# Side-Chain Replacements in a Minibinder Designed Against Ribosomal Protein bL21

The target was the large ribosomal subunit protein bL21 from Fokinia.

Target sequence: MFAVISEGAKQYLVSLGSVIKIERVNQNVGEKFECSNVIICSDGNESSMRKGKVVCEVTEHAKDDKILIFKKRRRHTYRRLRGHRQCVSFVKVVDIVLH

Starting minibinder sequence: GEELEAEIAALRRERAEIRKLLRNTRRSVRRYKRKVRRAKRRGASRKEIEELEEMLDMNLIMERVAMQALREVEEALAELQ

The two are predicted to dock like this:
């Protein structure tokens, strides 16, 4: 059982038990919710590709870690890294339902 | 250790599942390419052609994403050897 989820400008293949990092969601840790950006689902068989839904469970809320870049390159890139932390949520795929 | 072998076994199972998905997706891509071509030749409605093209596009997205996921699993397996 597979699904493709859109997050930002990227698309990811997920299955039951996959953990993905997305923009911070409002649900508390342990709460389940339906992912909003599901493109397509499949049970892996040729005739099964269709719309569906993906149910996720929040495992953690966090901020993205800073990345230390050794500065032999650009001063401008170093300055932006200091202020660039985003609120994210880690979520586990707990169900994939074909429509 | 046993933890490493379990991880390798899990990655191999994932690789096999993604390979199956990719084979079936590629068949579906070929099928929808043919359906679009035939619909255009017979002068099917614009709506019918657009619906077939949407299905083709969905399968092309799945193919691309499955290929990337397969590459990632193969890289993970190579790192554990």
């Amino acid at each position: 059982m597979f699904a493709v989820i859109s997050e930002g400008a990227k698309q990811y293949l997920v299955s039951l038990g996959s953990v993905i990092k997305i923009e911070r969601v409002n649900q508390n840790v342990g709460e389940k919710f339906e992912c909003s950006n599901v493109i397509i689902c499949s049970d892996g068989n040729e005739s099964s590709m269709r719309k569906g839904k993906v149910v996720c469970e929040v495992t953690e809320h966090a901020k993205d870690d800073k990345i230390l870049i050794f500065k032999k390159r650009r001063r401008h890139t170093y300055r932006r890294l200091r202020g660039h932390r985003q609120c994210v949520s880690f979520v586990k795929v707990v169900d994939i339902v074909l429509h | 250790g046993e933890e490493l072998e379990a991880e390798i076994a899990a990655l191999r199972r994932e690789r096999a599942e993604i390979r199956k998905l990719l084979r079936n997706t590629r068949r579906s891509v070929r099928r929808y390419k043919r359906k679009v071509r035939r619909a255009k030749r017979r002068g099917a409605s614009r709506k019918e052609i657009e619906e077939l093209e949407e299905m083709l596009d969905m399968n092309l997205i799945m193919e691309r994403v499955a290929m990337q996921a397969l590459r990632e699993v193969e890289e993970a397996l190579a790192e554990l050897q």

Every structure and outcome described here was predicted by computation, and none was measured.

## 1. Val65→Ala

Val65, in the binder's second helix, rested against target Val4, Tyr12 and Leu13. Its replacement with alanine was predicted to be harmless, and the starting design remained the parent, the best design so far on which each trial was built. Ala65 reached only Val4, while binder Ile61 gained contact with target Ile39, which may have offset the lost packing.

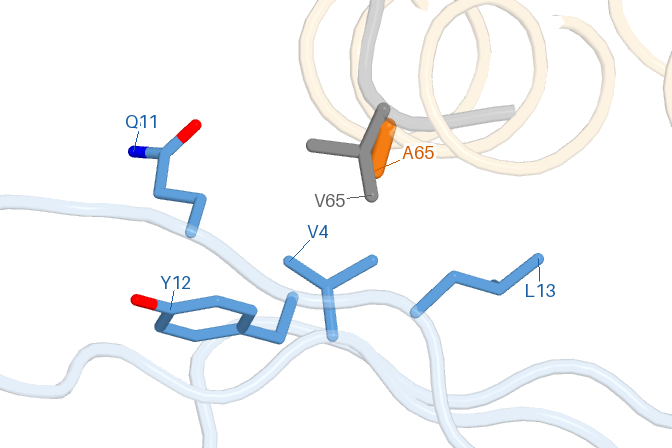
Val65→Ala beside target Val4, Gln11, Tyr12 and Leu13, with the old side chain gray, the new one orange and target residues blue. In every panel, a dashed line is a polar contact in that particular model; only those that persist from model to model count as bonds in the text.

## 2. Ile18→Ala

Ile18, in the binder's first helix, only grazed target Phe2 and Leu13. With alanine in its place, computed binding went down sharply, and the replacement was discarded. The variant could not be placed reliably on the target. Such light contacts hardly explain the loss, though isoleucine may have supported the packing between the binder's helices.

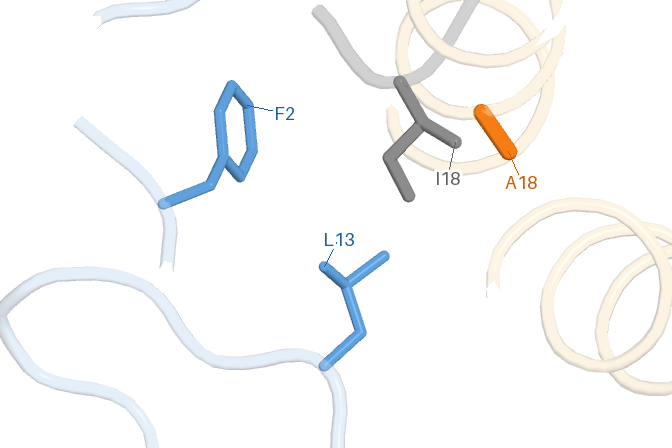
Ile18→Ala with target Phe2 and Leu13.

## 3. Met58→Glu

Met58, in the binder's second helix, lay against Ile40 on a target strand. The glutamate variant ranked lower than the parent and was dropped. It adopted a different pose, in which Glu58 merely brushed target Leu13. A carboxylate is costly to bury against a hydrocarbon side chain, which probably disfavored the original arrangement.

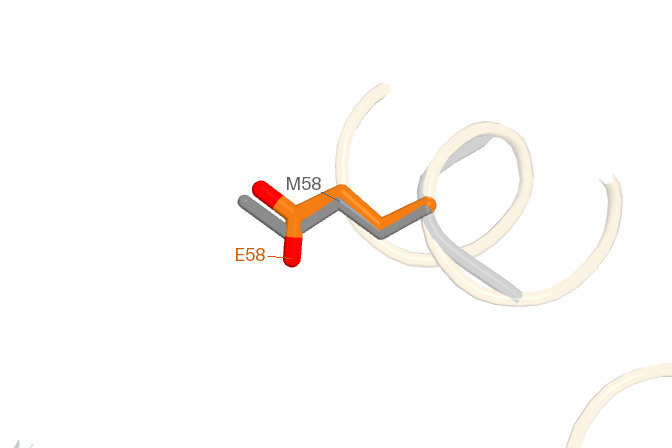
Met58→Glu, with the old binder superimposed on the new pose and no target residue near enough to draw.

## 4. Leu21→Asn

From the first helix, binder Leu21 covered target Phe2 and Leu13. Predicted affinity fell when it became asparagine, so leucine was retained. Asn21 kept Phe2 and formed a hydrogen bond to target Ser42, but lost Leu13. Binder Glu17 and Ile18 also settled against Phe2, and Ile61 against target Ile39. These gains apparently could not make up for placing an amide on a nonpolar patch.

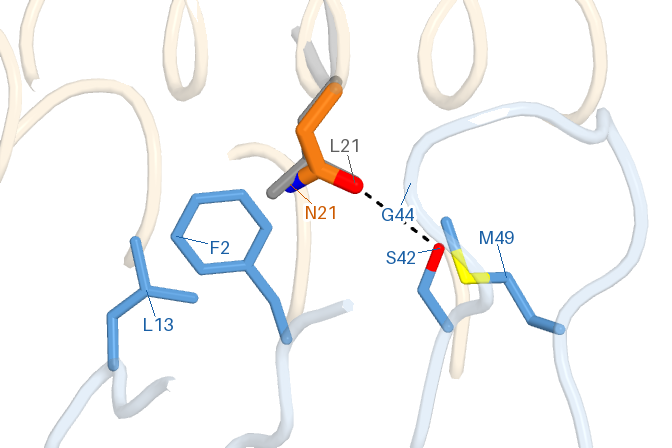
Leu21→Asn among target Phe2, Leu13, Ser42, Gly44 and Met49.

## 5. Ala66→Tyr

Ala66, in the binder's second helix, made only glancing contact with target Leu13. Tyrosine there was predicted to be very harmful and was not kept. No dependable pose emerged, plausibly because the ring needed more room than the site offered. A residue with little contact does not necessarily have free space beside it.

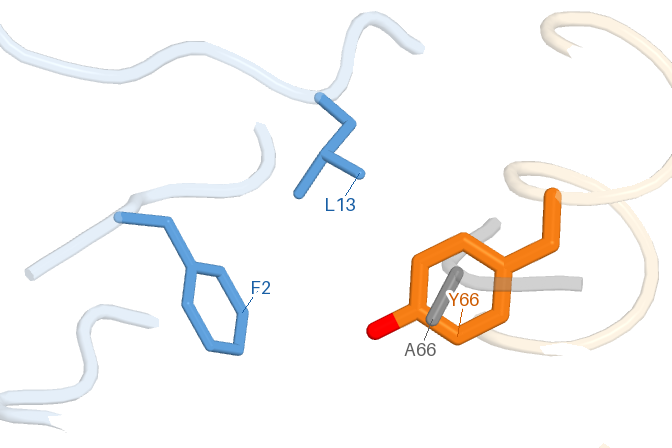
Ala66→Tyr near target Phe2 and Leu13.

## 6. Glu17→Arg + Arg27→Leu + Ser28→Asn + Arg31→Leu

These replacements all lay in the binder's first helix. Glu17 had grazed target Phe2, and the others had faced Glu46 in a target loop: Arg27 packed against it, Ser28 touched it lightly, and Arg31 formed a salt bridge with it. The modelled interface deteriorated, and the parent stood.

Arg17 now leaned on Phe2, Leu27 still met Glu46, Asn28 hydrogen-bonded to the Glu46 backbone, and binder Ile61 reached target Ile39. Leu31 had no lasting partner. Loss of the salt bridge was a reasonable suspect, although the effects could not be separated.

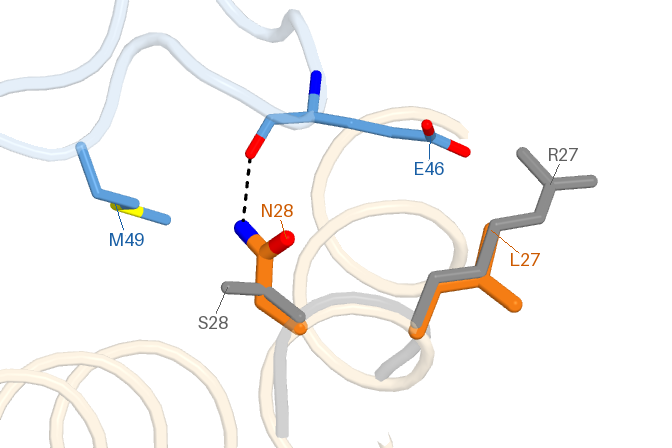
Ser28→Asn and Arg27→Leu with target Glu46 and Met49.

## 7. Arg31→Tyr

Binder Arg31, the salt-bridge partner of target Glu46, was next replaced alone, by tyrosine. Computed binding went down, and arginine stayed. Like leucine before it, Tyr31 made no persistent contact with the target. Neither carries a positive charge, which suggested that the ion pair was what made this position useful.

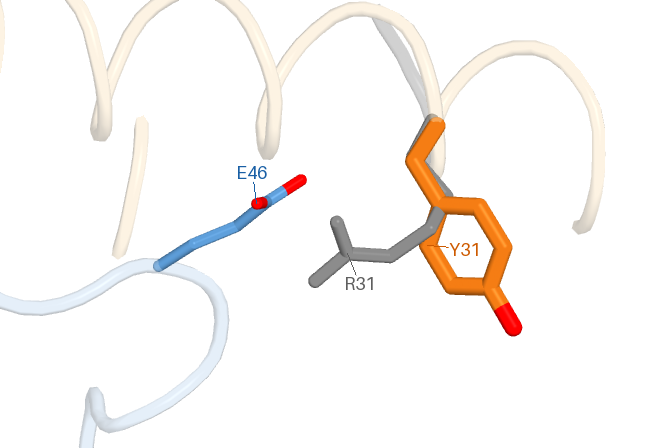
Arg31→Tyr opposite target Glu46.

## 8. Ala69→Arg

Ala69, in the binder's second helix, sat against target Leu13. With arginine there, predicted affinity rose, and this variant became the parent. Arg69 still packed against Leu13, and binder Ile18 now did so too. No new salt bridge appeared, so the gain may have come from arginine's methylene groups covering the leucine while its charged tip stayed in water.

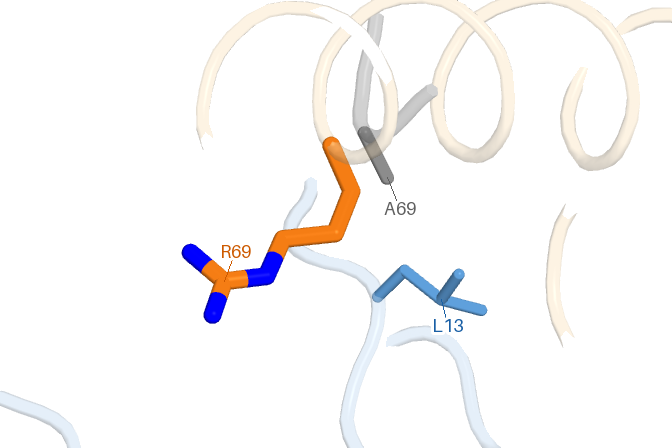
Ala69→Arg against target Leu13.

## 9. Ala66→Gly

In the new parent, binder Ala66 still just brushed target Leu13. Replacement with glycine left computed binding about level and was not adopted. Gly66 remained at the fringe of Leu13, while binder Met62 lost its contact with that residue. Given the earlier tyrosine result, the position seemed to tolerate losing volume much better than gaining it.

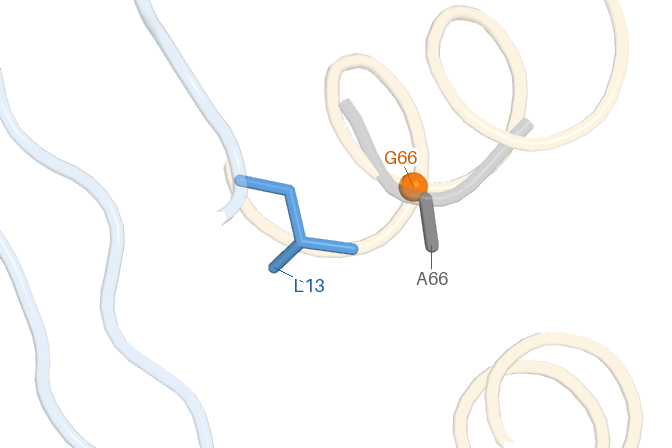
Ala66→Gly beside target Leu13.

## 10. Met67→Glu

Met67, in the binder's second helix, had no regular contact with the target. The glutamate variant ranked alongside the parent, which was retained. Glu67 likewise stayed clear of the target. The same replacement had been predicted to be harmful at position 58, and the likely difference was that here the charge lay outside the interface.

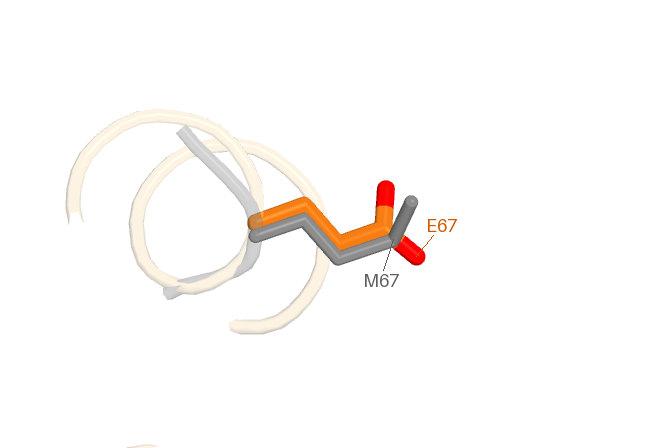
Met67→Glu, with no target residue within drawing range.

## 11. Glu17→Arg

Binder Glu17, which skimmed target Phe2, was replaced by arginine, this time alone. Predicted affinity was essentially unchanged, and the parent was kept. Arg17 packed against Phe2 and hydrogen-bonded to target Ser15. These additions may have been worth little because an exposed hydrogen bond competes with water and restrains a flexible side chain.

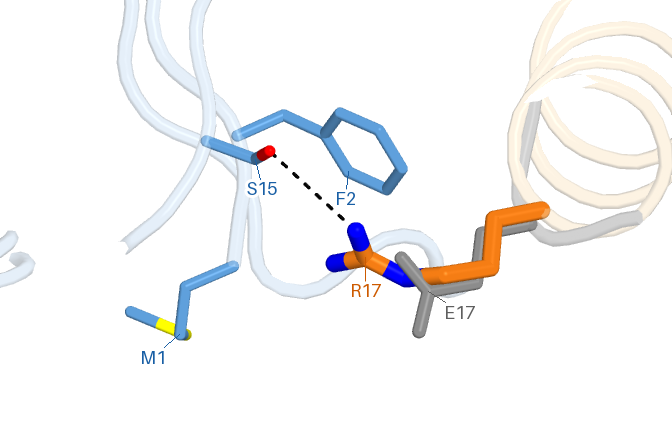
Glu17→Arg with target Met1, Phe2 and Ser15.

## 12. Arg27→Asp + Ser28→Asn + Arg64→His + Arg69→Leu

In the parent, binder Arg27 lay against target Glu46, and Ser28 hydrogen-bonded to the backbone of target Ser47. On the second helix, Arg64 hydrogen-bonded to target Gln11, and Arg69 covered target Leu13. Together the replacements ranked far lower and were rejected. The binder's position became uncertain. Asp27 may have repelled Glu46, but with contacts on both helices altered, no single cause could be assigned.

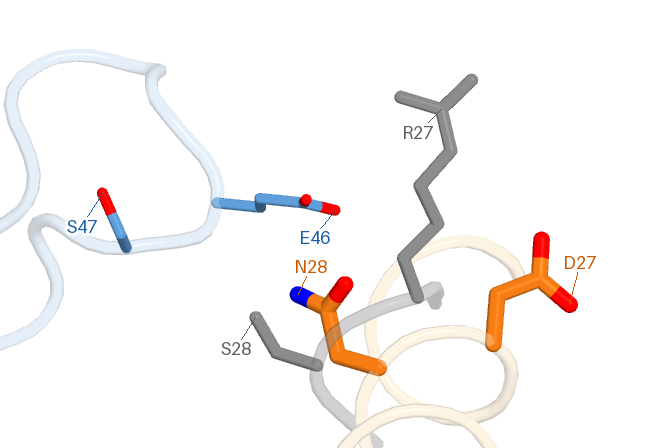
Ser28→Asn and Arg27→Asp near target Glu46 and Ser47.

## 13. Arg69→Phe

Binder Arg69, resting on target Leu13, was exchanged for phenylalanine. Predicted affinity fell steeply, so Arg69 remained. The ring touched target Tyr12 as well as Leu13, and binder Ile61 moved from target Ile40 to Ile39. On the first helix, however, Leu21 lost target Gly44, and Ser28 lost its hydrogen bond to target Ser47. Accommodating a rigid ring may have shifted the binder enough to loosen its hold on that loop.

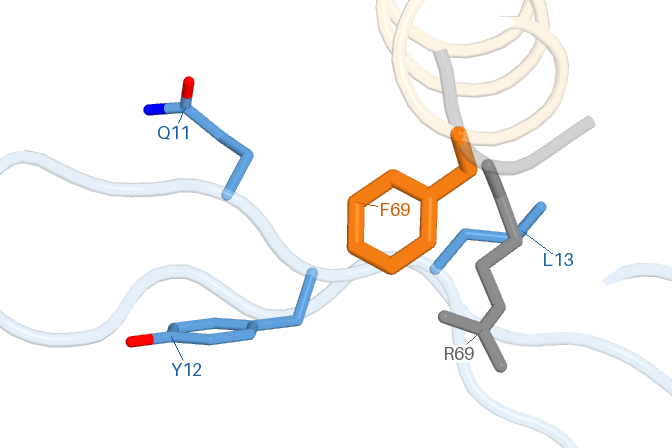
Arg69→Phe beside target Gln11, Tyr12 and Leu13.

## 14. Ser28→Leu + Met55→Ile + Met62→Phe + Ala66→Leu

Binder Ser28 had bonded to the backbone of target Ser47. On the second helix, Met62 had packed among target Val4, Leu13 and Met49, while Met55 and Ala66 had lightly touched Met49 and Leu13, respectively. The combination was predicted to be severely harmful and was set aside. No trustworthy pose was found. Crowding at positions 62 and 66 and removal of the serine hydroxyl were possible causes, though none was isolated.

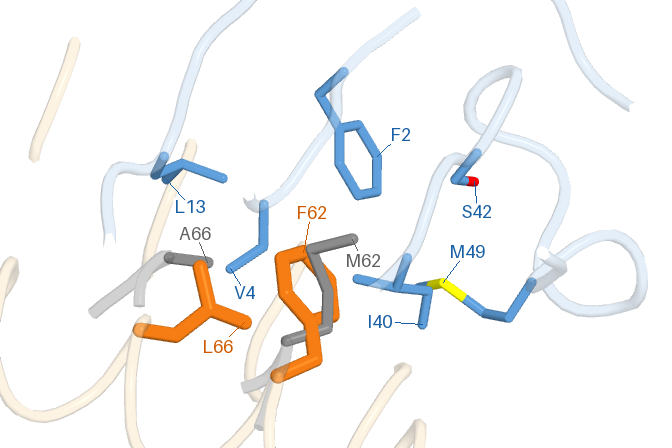
Met62→Phe and Ala66→Leu amid target Phe2, Val4, Leu13, Ile40, Ser42 and Met49.

## 15. Asn24→His + Met62→Ser + Ala66→Gly + Arg69→Lys

Asn24, in the binder's first helix, had hydrogen-bonded to the backbone of target Gly44 and lain against Asn45 and Glu46. Binder Met62 had contacted target Val4, Leu13 and Met49, with Ala66 grazing and Arg69 covering Leu13. Computed binding went down drastically, leaving the parent in place.

The prediction again gave no reliable placement. Since Gly66 alone had been tolerated, suspicion fell on the altered loop contact at 24 and the lost nonpolar bulk at 62. Lys69 could not be judged separately.

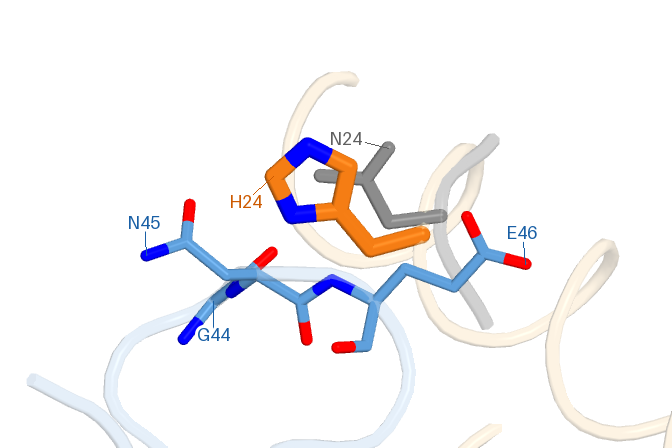
Asn24→His with target Gly44, Asn45 and Glu46, the variant overlaid on the earlier design's pose.

## 16. Glu17→Lys + Leu21→Ile + Arg27→Ala + Arg64→Lys

Binder Glu17 had brushed target Phe2, and Leu21 had spanned target Phe2, Leu13 and Gly44. Arg27 had rested on target Glu46, and Arg64 had hydrogen-bonded to target Gln11. The modelled interface deteriorated greatly, and the set was discarded.

Lys17 only skimmed target Ser15, Ile21 kept just Phe2, and Ala27 and Lys64 had no stable partners. Binder Ile18, Asn24 and Ser28 also lost their respective contacts with target Leu13, Asn45 and Ser47. Elsewhere, binder Glu54 formed a salt bridge with target Lys51, Met58 packed against that lysine, and Ile61 met target Ile39. These gains apparently could not offset the first helix's losses.

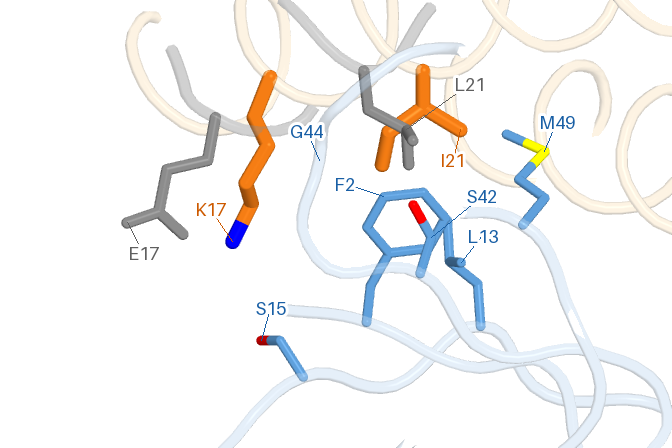
Leu21→Ile and Glu17→Lys with target Phe2, Leu13, Ser15, Ser42, Gly44 and Met49.

## 17. Arg69→Ile

Isoleucine was placed at binder position 69, where arginine had lain across target Leu13. This variant ranked much lower and was not carried forward. It had no well-defined pose. Alanine and arginine are both slender near the backbone and favor helices, so the branching of isoleucine, like the ring of phenylalanine, may have been difficult to fit here.

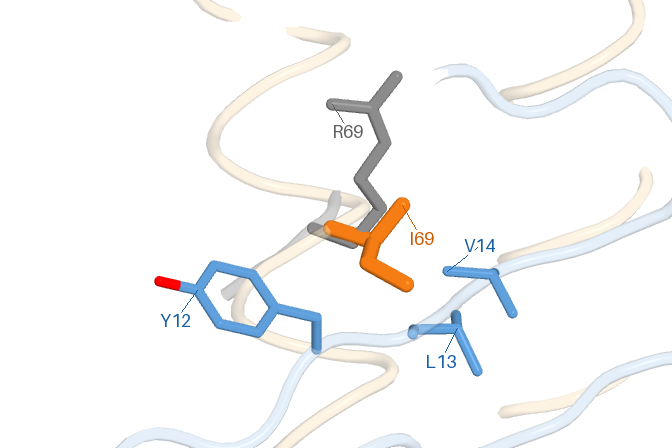
Arg69→Ile with target Tyr12, Leu13 and Val14, the variant superimposed on the earlier design's pose.

## 18. Glu17→Arg + Met58→Phe + Val65→Ala + Ala66→Gly

In the parent, binder Met58 packed against target Ile40, and Val65 against target Val4, Gln11 and Leu13. Glu17 and Ala66 lightly touched target Phe2 and Leu13, respectively. The modelled interface improved, and all four replacements were kept.

Phe58 spread across target Ile39, Ile40 and Met49, and Ala65 retained Val4 and Leu13. Arg17 only grazed target Met1, Phe2 and Ser15, as Gly66 did Leu13. Binder Asn59 gained Met49, Ile61 moved from Ile40 to Ile39, and Met62 lost Leu13. The other three replacements had each been neutral alone, making broader nonpolar coverage by Phe58 an attractive explanation. It was never tried alone, however, and the replacements may have cooperated.

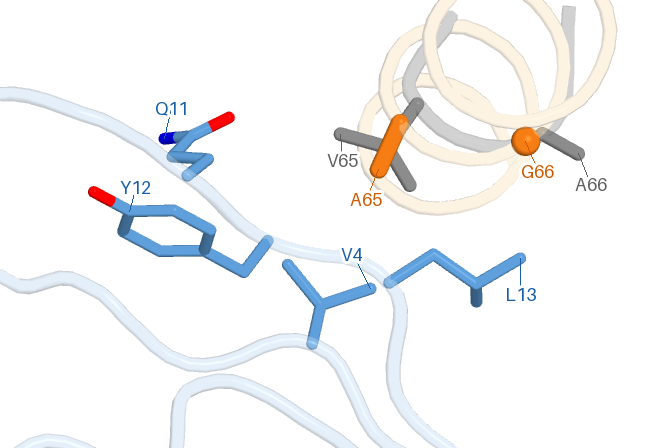
Val65→Ala and Ala66→Gly beside target Val4, Gln11, Tyr12 and Leu13.

## The resulting design and the target's preferences

The design from trial 18 was the best overall, ranking far higher than the start with a confidently predicted interface. It carried Glu17→Arg + Met58→Phe + Val65→Ala + Ala66→Gly + Ala69→Arg.

Final sequence: GEELEAEIAALRRERARIRKLLRNTRRSVRRYKRKVRRAKRRGASRKEIEELEEMLDFNLIMERAGMQRLREVEEALAELQ

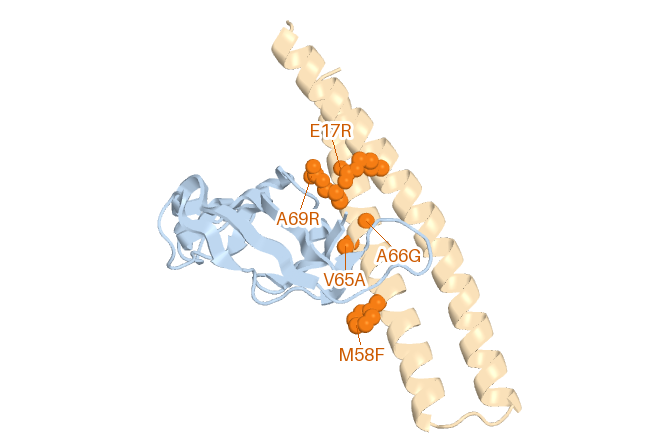
The whole final complex, with the target pale blue, the binder pale orange and side chains differing from the start as orange spheres.

The predictions favored nonpolar coverage of target Phe2, Val4, Leu13, Ile39, Ile40 and Met49. The binder supplied it through aliphatic Ile18 and Leu21 on the first helix, and Phe58, Ile61, Met62 and Ala65 on the second. Near Leu13, shape appeared to matter as much as hydrophobicity: alanine or glycine suited position 66, and long, flexible arginine was preferred at 69.

At the target loop from Gly44 to Ser47, the favored designs kept polar partners. Binder Asn24 and Ser28 hydrogen-bonded to its backbone, Arg27 lay against Glu46, and Arg31 paired with Glu46 while also bonding to Ser47. Of these, only Arg31 was tested alone.

The predictions argued against shrinking binder Ile18, placing a polar residue at 21 or an acid at 58, and removing the positive charge at 31. They also disfavored a large side chain at 66 and a ring or β-branch at 69, even where extra bulk offered more contact with the target.